# Mutating an antibody Fv against a HEAT repeat domain-containing protein

Target, from a candidate division KSB1 bacterium: MKKNNWRFVFAAIVLLGLFPLHGQATQRSAASVVKEPRKLSTVLRNYNNCLRAEVEGVVESAIFHTIILRLKAPQEDYSKLIAELQRLSFAAGNPRLRYQAFLGATLLANAEQFLDAGQSEHLQTFTDDRRVEFFAEIATLLENQFADL

Starting Fv: VH: DVQLQESGPSLVKPSQTLSLTCSVTGDSISSGKWSWIRKFPGNRLEYMGFVKFNRGTSYNPSLKSRISITRDTSKNQYYLDLNSVTTEDTATYYCANGGLSYWGQGTLVTVSA VL: DIVLTQSPATLSVTPGNSVSLSCRASQSVSSILHWYQQKSHESPRLLIKYAKFLNSGIPSRFSGSGSGTDFTLSINSVETEDFGMYFCQQDYKAPITFGGGTKLEIK

The predicted pose of the binder on its target:
Amino acid sequence: MKKNNWRFVFAAIVLLGLFPLHGQATQRSAASVVKEPRKLSTVLRNYNNCLRAEVEGVVESAIFHTIILRLKAPQEDYSKLIAELQRLSFAAGNPRLRYQAFLGATLLANAEQFLDAGQSEHLQTFTDDRRVEFFAEIATLLENQFADL
Amino acid sequence: DVQLQESGPSLVKPSQTLSLTCSVTGDSISSGKWSWIRKFPGNRLEYMGFVKFNRGTSYNPSLKSRISITRDTSKNQYYLDLNSVTTEDTATYYCANGGLSYWGQGTLVTVSA
Amino acid sequence: DIVLTQSPATLSVTPGNSVSLSCRASQSVSSILHWYQQKSHESPRLLIKYAKFLNSGIPSRFSGSGSGTDFTLSINSVETEDFGMYFCQQDYKAPITFGGGTKLEIK
Repeated sequence: MKKNNWRFVFAAIVLLGLFPLHGQATQRSAASVVKEPRKLSTVLRNYNNCLRAEVEGVVESAIFHTIILRLKAPQEDYSKLIAELQRLSFAAGNPRLRYQAFLGATLLANAEQFLDAGQSEHLQTFTDDRRVEFFAEIATLLENQFADL
Repeated sequence: DVQLQESGPSLVKPSQTLSLTCSVTGDSISSGKWSWIRKFPGNRLEYMGFVKFNRGTSYNPSLKSRISITRDTSKNQYYLDLNSVTTEDTATYYCANGGLSYWGQGTLVTVSA
Repeated sequence: DIVLTQSPATLSVTPGNSVSLSCRASQSVSSILHWYQQKSHESPRLLIKYAKFLNSGIPSRFSGSGSGTDFTLSINSVETEDFGMYFCQQDYKAPITFGGGTKLEIK
């Protein structure tokens, strides 16, 4: 909740007809715990749908937001998103999307092996309009790790 | 609060191995990266390398044939060994965490015949 | 290796005045540039992370700006405790490198 990319995610989901409009929870004290997990589960599912979109800008944005969510909420189950990013990394027609999907799959699976706390915090400051810088920094960070091998 | 402190000899003869210890309190070295940096006379800083939680290391290529960074998690200490030293290795040596936000006090090591 | 060139090498200032210190990288480091202060007989102290974010406990008279290759550390209303060495450091591409430093001294 501390990182403010939720507006973009909601807008993308609403544009695709996948996100229900916000309503206030009727069981706020107990339901806030249940509603938070359900909201996040719905967001994860909708990101997976956006990764399958035909519009490349939507796919690229979904890769960006999926990485940000993984850094903010590492406790969630990302196995389905990892599988979809892996598929995109070899199946997407656009080479840039294939590479971005590879970076995404790598970080979703193993962020803690590549990022210290400061690096993770820094990457979380990016907004969607800075995706080019974001992916360039991740690419260089992973390249540095491989050079150490 | 994290504290790091260097220890070891202050005088080393040429061709010998410079060996330093960093003792860490307030955090466990079993996670993260743990660095060595040195400062030459004339205020030039050089990043030497790190060791990380699974004993993985990264060394400055200028030192790769001579440097070894190791750790002992049971003592919460990590170590620098620099082989075959010359007078050009005279510097103040610092240990630091991976983000270089916590530094030891530094220890001057003089390499002299 | 990415070379960080700091200028000027020495900067003389009267307390109360403001100064700017320059760091130029030989190639882009994006925003992954940090600033350190080192006073005589002390270890380096992290001031600014990622070009512009103050480290915890650092006075607000310090600020940073820049991205890519050109970076600036600014000190508004220099205080007597601010004199010493200032270093920039990049962590964008291995190996990690430092600038040559700027000495801030009393005029």

All structures and outcomes here are computed predictions, with no assay behind them. Numbering is sequential along each chain; H: and L: mark the antibody's heavy and light chains, and target residues have no prefix.

## L:Y92L

The starting design is the first reference. Its L:Y92, in CDR-L3, rests against E137 and T140, hydrogen-bonds to T140, and bonds through its backbone to N144.

Binding-wise, the L:Y92L mutant is predicted to be impaired. It has no reliable docked position. Leucine lacks both the flat ring and the hydroxyl, and either could matter against this helical surface.

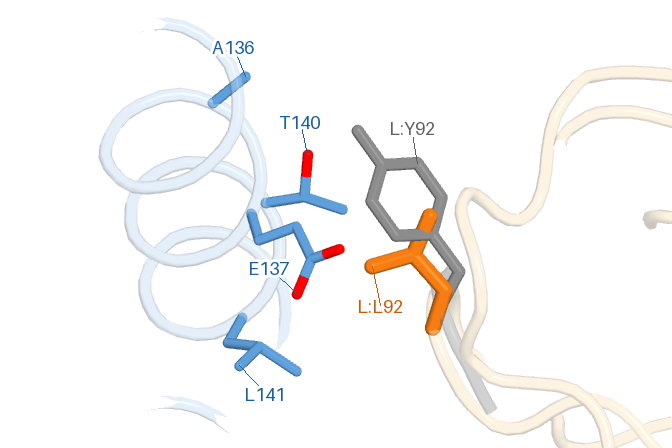
L:Y92L near A136, E137, T140 and L141, with the old side chain gray, the new one orange and target residues blue. Dashes in these pictures mark polar contacts in a single prediction; some don't hold up in repeat predictions, and the text doesn't count them.

## H:K52P/L:Y92I

H:K52, in CDR-H2, only grazes Q113 and Q145, while L:Y92 lies against E137 and T140.

With H:K52P/L:Y92I, the binder is expected to hold the target less firmly. Its placement is uncertain. Isoleucine removes the ring, as leucine does, and proline may distort CDR-H2, but the two effects cannot be separated.

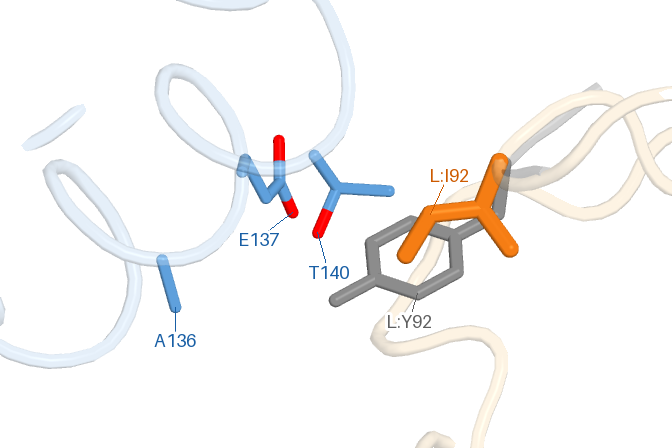
L:Y92I near A136, E137 and T140, with the mutant laid onto the reference pose.

## H:T57A

H:T57, in CDR-H2, makes only glancing contact with D148.

With H:T57A, predicted binding goes down. No dependable pose emerges, which so faint a contact does not explain. Threonine may help shape the loop.

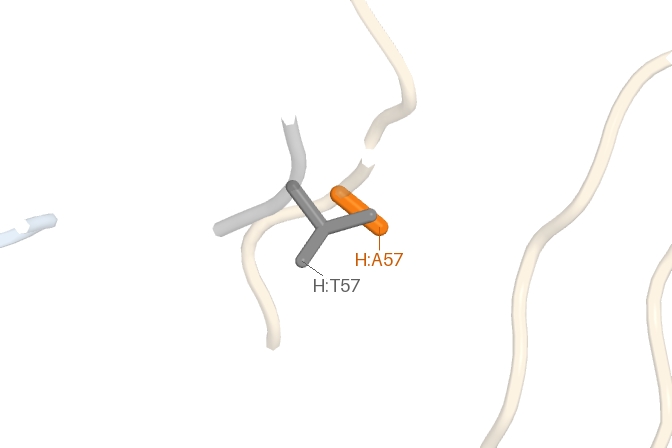
H:T57A, with no target residue close enough to be drawn.

## L:Y50M

L:Y50, in CDR-L2, lies against G118 and H122 and hydrogen-bonds to the G118 backbone.

Were the binder to take on L:Y50M, the expected result would be a loss of binding. The mutant cannot be placed with confidence. Flexible methionine is probably a poor substitute for a rigid ring beside H122.

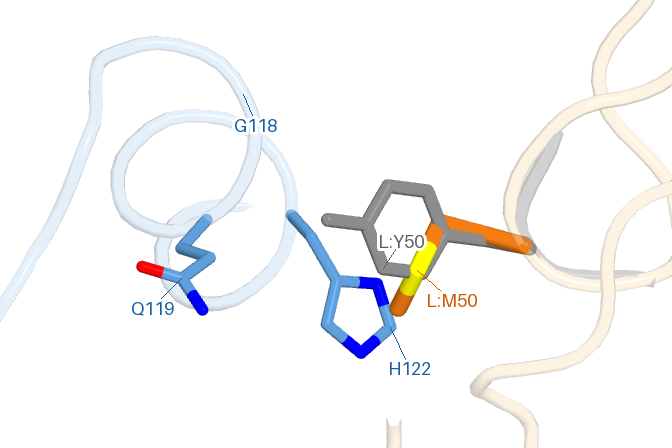
L:Y50M near G118, Q119 and H122, with the mutant overlaid on the reference pose.

## L:S30H/L:Y50R

L:S30, in CDR-L1, sits against E137 and hydrogen-bonds to it. L:Y50 covers G118 and H122.

With L:S30H/L:Y50R in place, the target is predicted to be engaged worse than by the reference. The docking is unresolved. Histidine may crowd E137, and arginine gives up the ring at H122; either could be responsible.

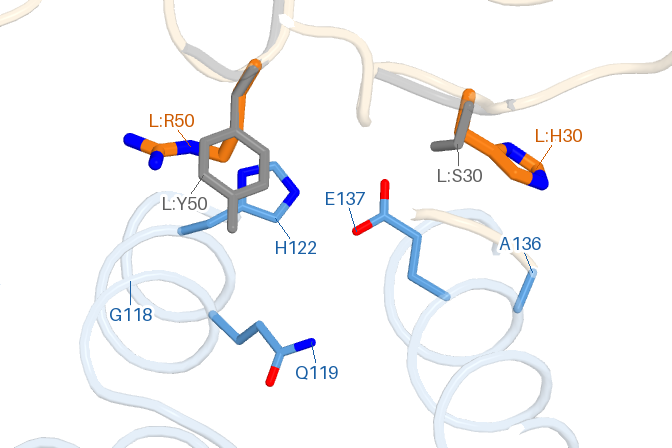
L:S30H/L:Y50R near G118, Q119, H122, A136 and E137, with the mutant laid onto the reference pose.

## L:K93R

L:K93, in CDR-L3, just brushes N144.

In predicted binding, the L:K93R mutant is greatly improved. L:R93 lies against T140 and forms a salt bridge with E143. The charge is unchanged, so the gain likely comes from arginine's longer reach and its broad guanidinium group, which pairs well with a carboxylate. This mutant becomes the reference.

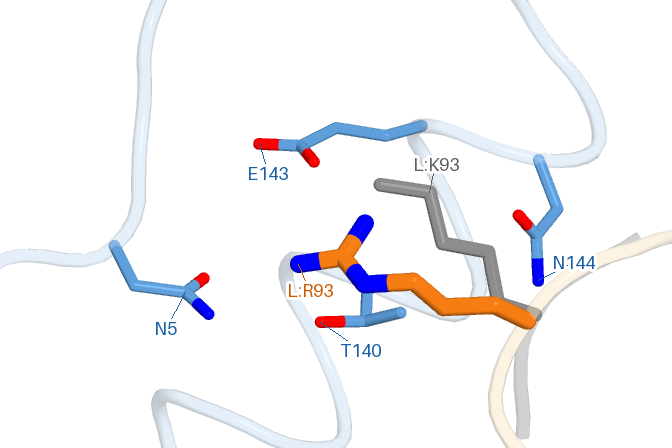
L:K93R near N5, T140, E143 and N144.

## L:I32N/L:Y50S

L:I32, in CDR-L1, leans on E137. In the new reference, L:Y50 rests against H122.

With L:I32N/L:Y50S, the modelled binder holds the target far less firmly. No convincing complex forms. Both mutations replace a largely nonpolar surface with a small polar group, plausibly weakening both contacts, though their shares are unknown.

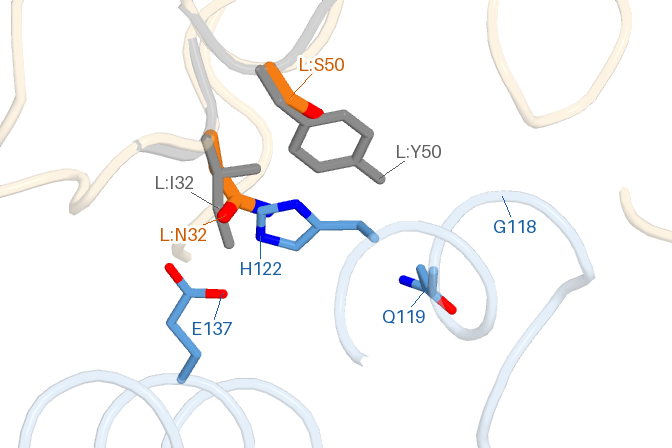
L:I32N/L:Y50S near G118, Q119, H122 and E137, with the mutant overlaid on the reference pose.

## L:I32F

Here only L:I32, the aliphatic contact with E137, changes.

Computed binding drops sharply with L:I32F. The mutant has no trustworthy pose. Phenylalanine is still hydrophobic, so its size or shape is the likely problem.

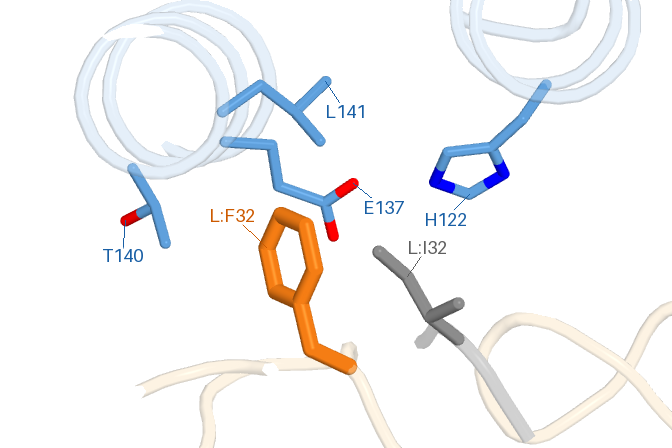
L:I32F near H122, E137, T140 and L141.

## L:I96F

L:I96, in CDR-L3, has no consistent contact with the target.

Were the binder to take on L:I96F, the predicted result would be an improvement in binding. L:F96 reaches N144, and its larger ring probably fills space that isoleucine leaves open. The reference now carries L:K93R/L:I96F.

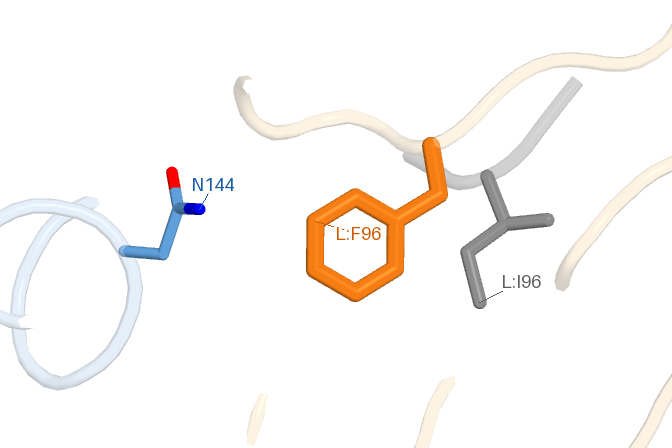
L:I96F near N144.

## L:Y92F

This mutation removes only the hydroxyl of L:Y92, the residue that lies against E137 and T140 and hydrogen-bonds to T140.

With L:Y92F in place, the modelled target is engaged worse than by the reference. L:F92 keeps the ring contacts and the backbone bond to N144 but loses the hydrogen bond to T140. The hydroxyl therefore seems to contribute, while the ring may be what preserves a pose that the leucine and isoleucine mutants lose.

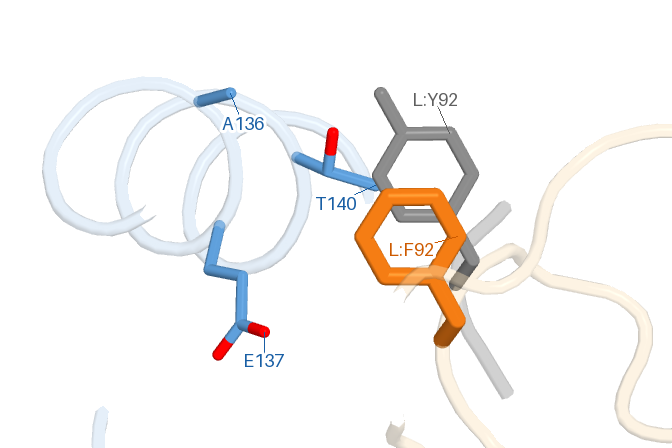
L:Y92F near A136, E137 and T140.

## L:S30Y

L:S30 touches E137 and hydrogen-bonds to it.

For binding, the L:S30Y mutant is predicted to be severely impaired. Its position on the target is undetermined. Tyrosine also has a hydroxyl, but carries it much farther out, probably too far for the same bond. A need for a small residue would also fit the earlier histidine mutant.

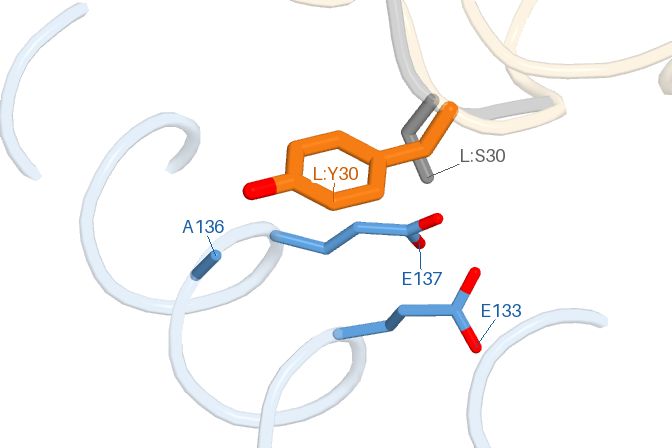
L:S30Y near E133, A136 and E137, with the mutant laid onto the reference pose.

## L:A94I

L:A94, in CDR-L3, contacts N144 and hydrogen-bonds to it through the backbone.

With L:A94I, the binder is expected to hold the target about as firmly. L:I94 keeps both interactions. A backbone bond needs no particular side chain, which may explain why the added bulk matters so little. The reference keeps alanine.

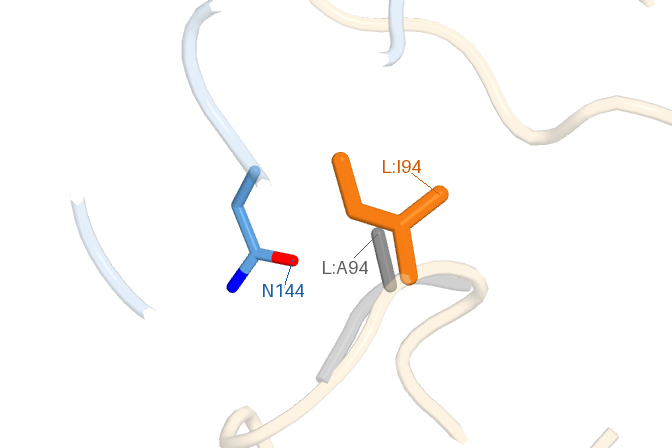
L:A94I near N144, with the reference binder laid onto the mutant's pose.

## H:F53K/L:A94I

H:F53, in CDR-H2, lies against E112 and Q113, and L:A94 contacts N144.

With H:F53K/L:A94I, predicted binding roughly stays put. H:K53 makes no lasting contact, but its neighbor H:K52 gains a hydrogen bond to the Q113 backbone, perhaps offsetting the lost ring. L:I94 behaves as before. Since L:A94I alone is about neutral, H:F53K appears to be so too. Neither is kept from this mutant.

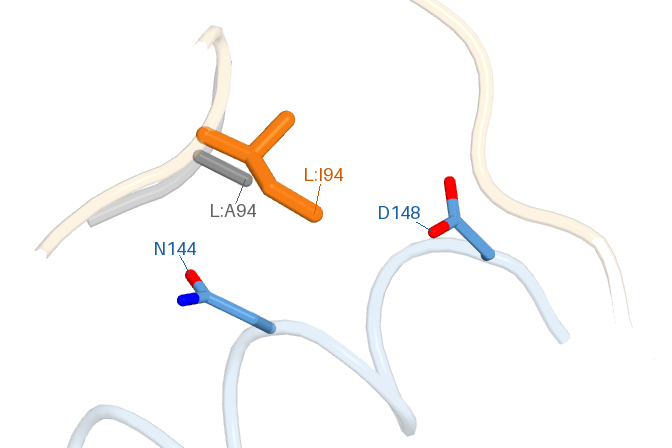
L:A94I near N144 and D148.

## H:F53K/L:I32V

H:F53 again starts against E112 and Q113, and L:I32 against E137.

Were the binder to take on H:F53K/L:I32V, the computed result would be stronger binding. H:K53 only skims E112 and Q113, while L:V32 keeps the E137 contact. Valine may suit a space too tight for phenylalanine, and lysine may suit the acidic surroundings. The earlier neutral result with H:F53K hints at valine, but L:I32V is never tested alone, so the gain belongs to the pair. Both enter the reference.

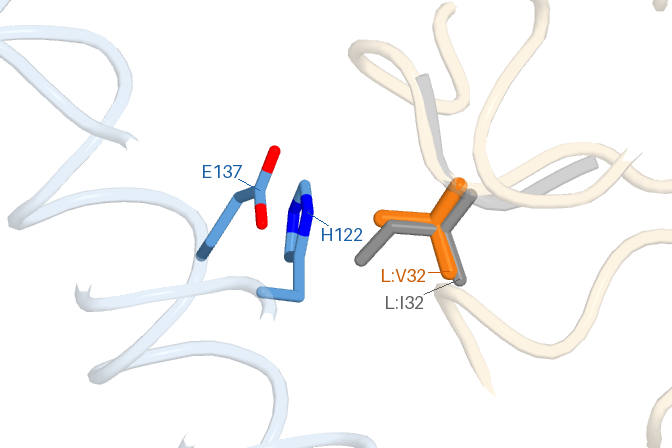
L:I32V near H122 and E137.

## H:S58L/L:Y50F

H:S58, in CDR-H2, hydrogen-bonds to D148, and L:Y50 rests against H122.

With H:S58L/L:Y50F in place, the target is predicted to be engaged about as well as by the reference. H:L58 trades the D148 bond for contact with N144, and L:F50 spreads across G118, Q119 and H122. Elsewhere, H:K33 bonds to the F114 backbone, H:K53 settles against Q113, and the H:Y59 backbone bonds to D148. Gains and losses may cancel, though the ring at L:50 seems to manage without its hydroxyl here. The reference is unchanged.

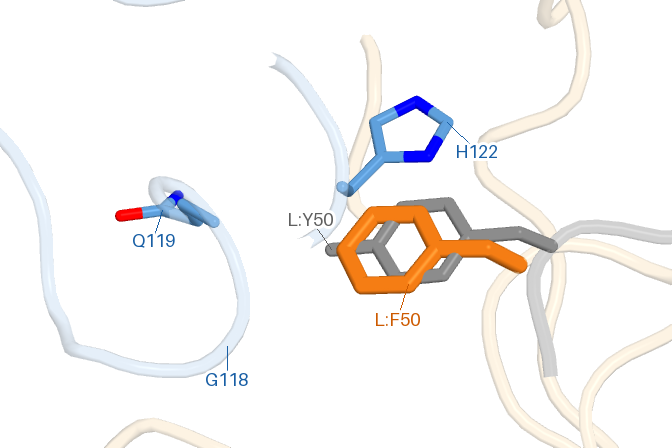
L:Y50F near G118, Q119 and H122.

## The final design

The best design carries H:F53K/L:I32V/L:K93R/L:I96F. It is predicted to bind far better than the start, with moderate confidence in the modelled interface.

Final Fv: VH: DVQLQESGPSLVKPSQTLSLTCSVTGDSISSGKWSWIRKFPGNRLEYMGFVKKNRGTSYNPSLKSRISITRDTSKNQYYLDLNSVTTEDTATYYCANGGLSYWGQGTLVTVSA VL: DIVLTQSPATLSVTPGNSVSLSCRASQSVSSVLHWYQQKSHESPRLLIKYAKFLNSGIPSRFSGSGSGTDFTLSINSVETEDFGMYFCQQDYRAPFTFGGGTKLEIK

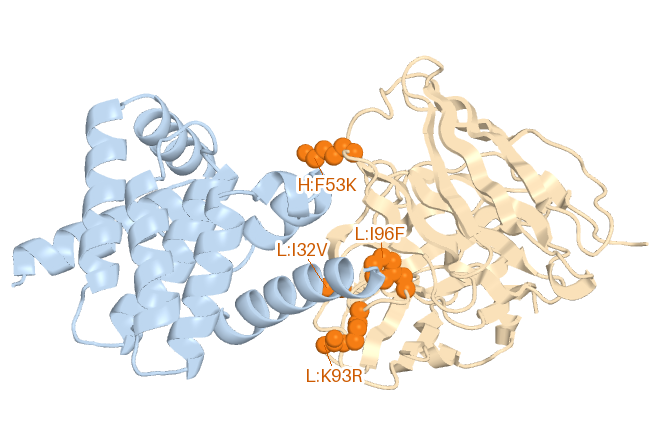
The whole final complex, with the target pale blue, the binder pale orange and side chains that differ from the start shown as orange spheres.

## What this target wants

The predictions favor a light chain fitted closely to the helical stretch bearing E137, T140, E143 and N144. In CDR-L3, they favor tyrosine at L:92, with both ring and hydroxyl, and arginine at L:93 to pair with E143, the source of the largest gain. L:94 bonds to N144 through its backbone and accepts alanine or isoleucine. Phenylalanine is preferred to isoleucine at L:96, although its N144 contact is not evident in the final model.

Beside E137, the predictions favor a small hydrogen-bonding residue at L:30 and a compact aliphatic one at L:32. Against H122, they favor an aromatic ring at L:50. The heavy chain adds polar contacts, from H:K52 to Q113 and Q145 and from H:S58 to D148, though the serine can be replaced alongside L:Y50F. H:53 does not appear to need a ring.

The changes to avoid, on these predictions, are bulky rings at L:30 or L:32, loss of the ring at L:50, and replacement of L:Y92. H:T57 is also best retained, despite how little it touches the target.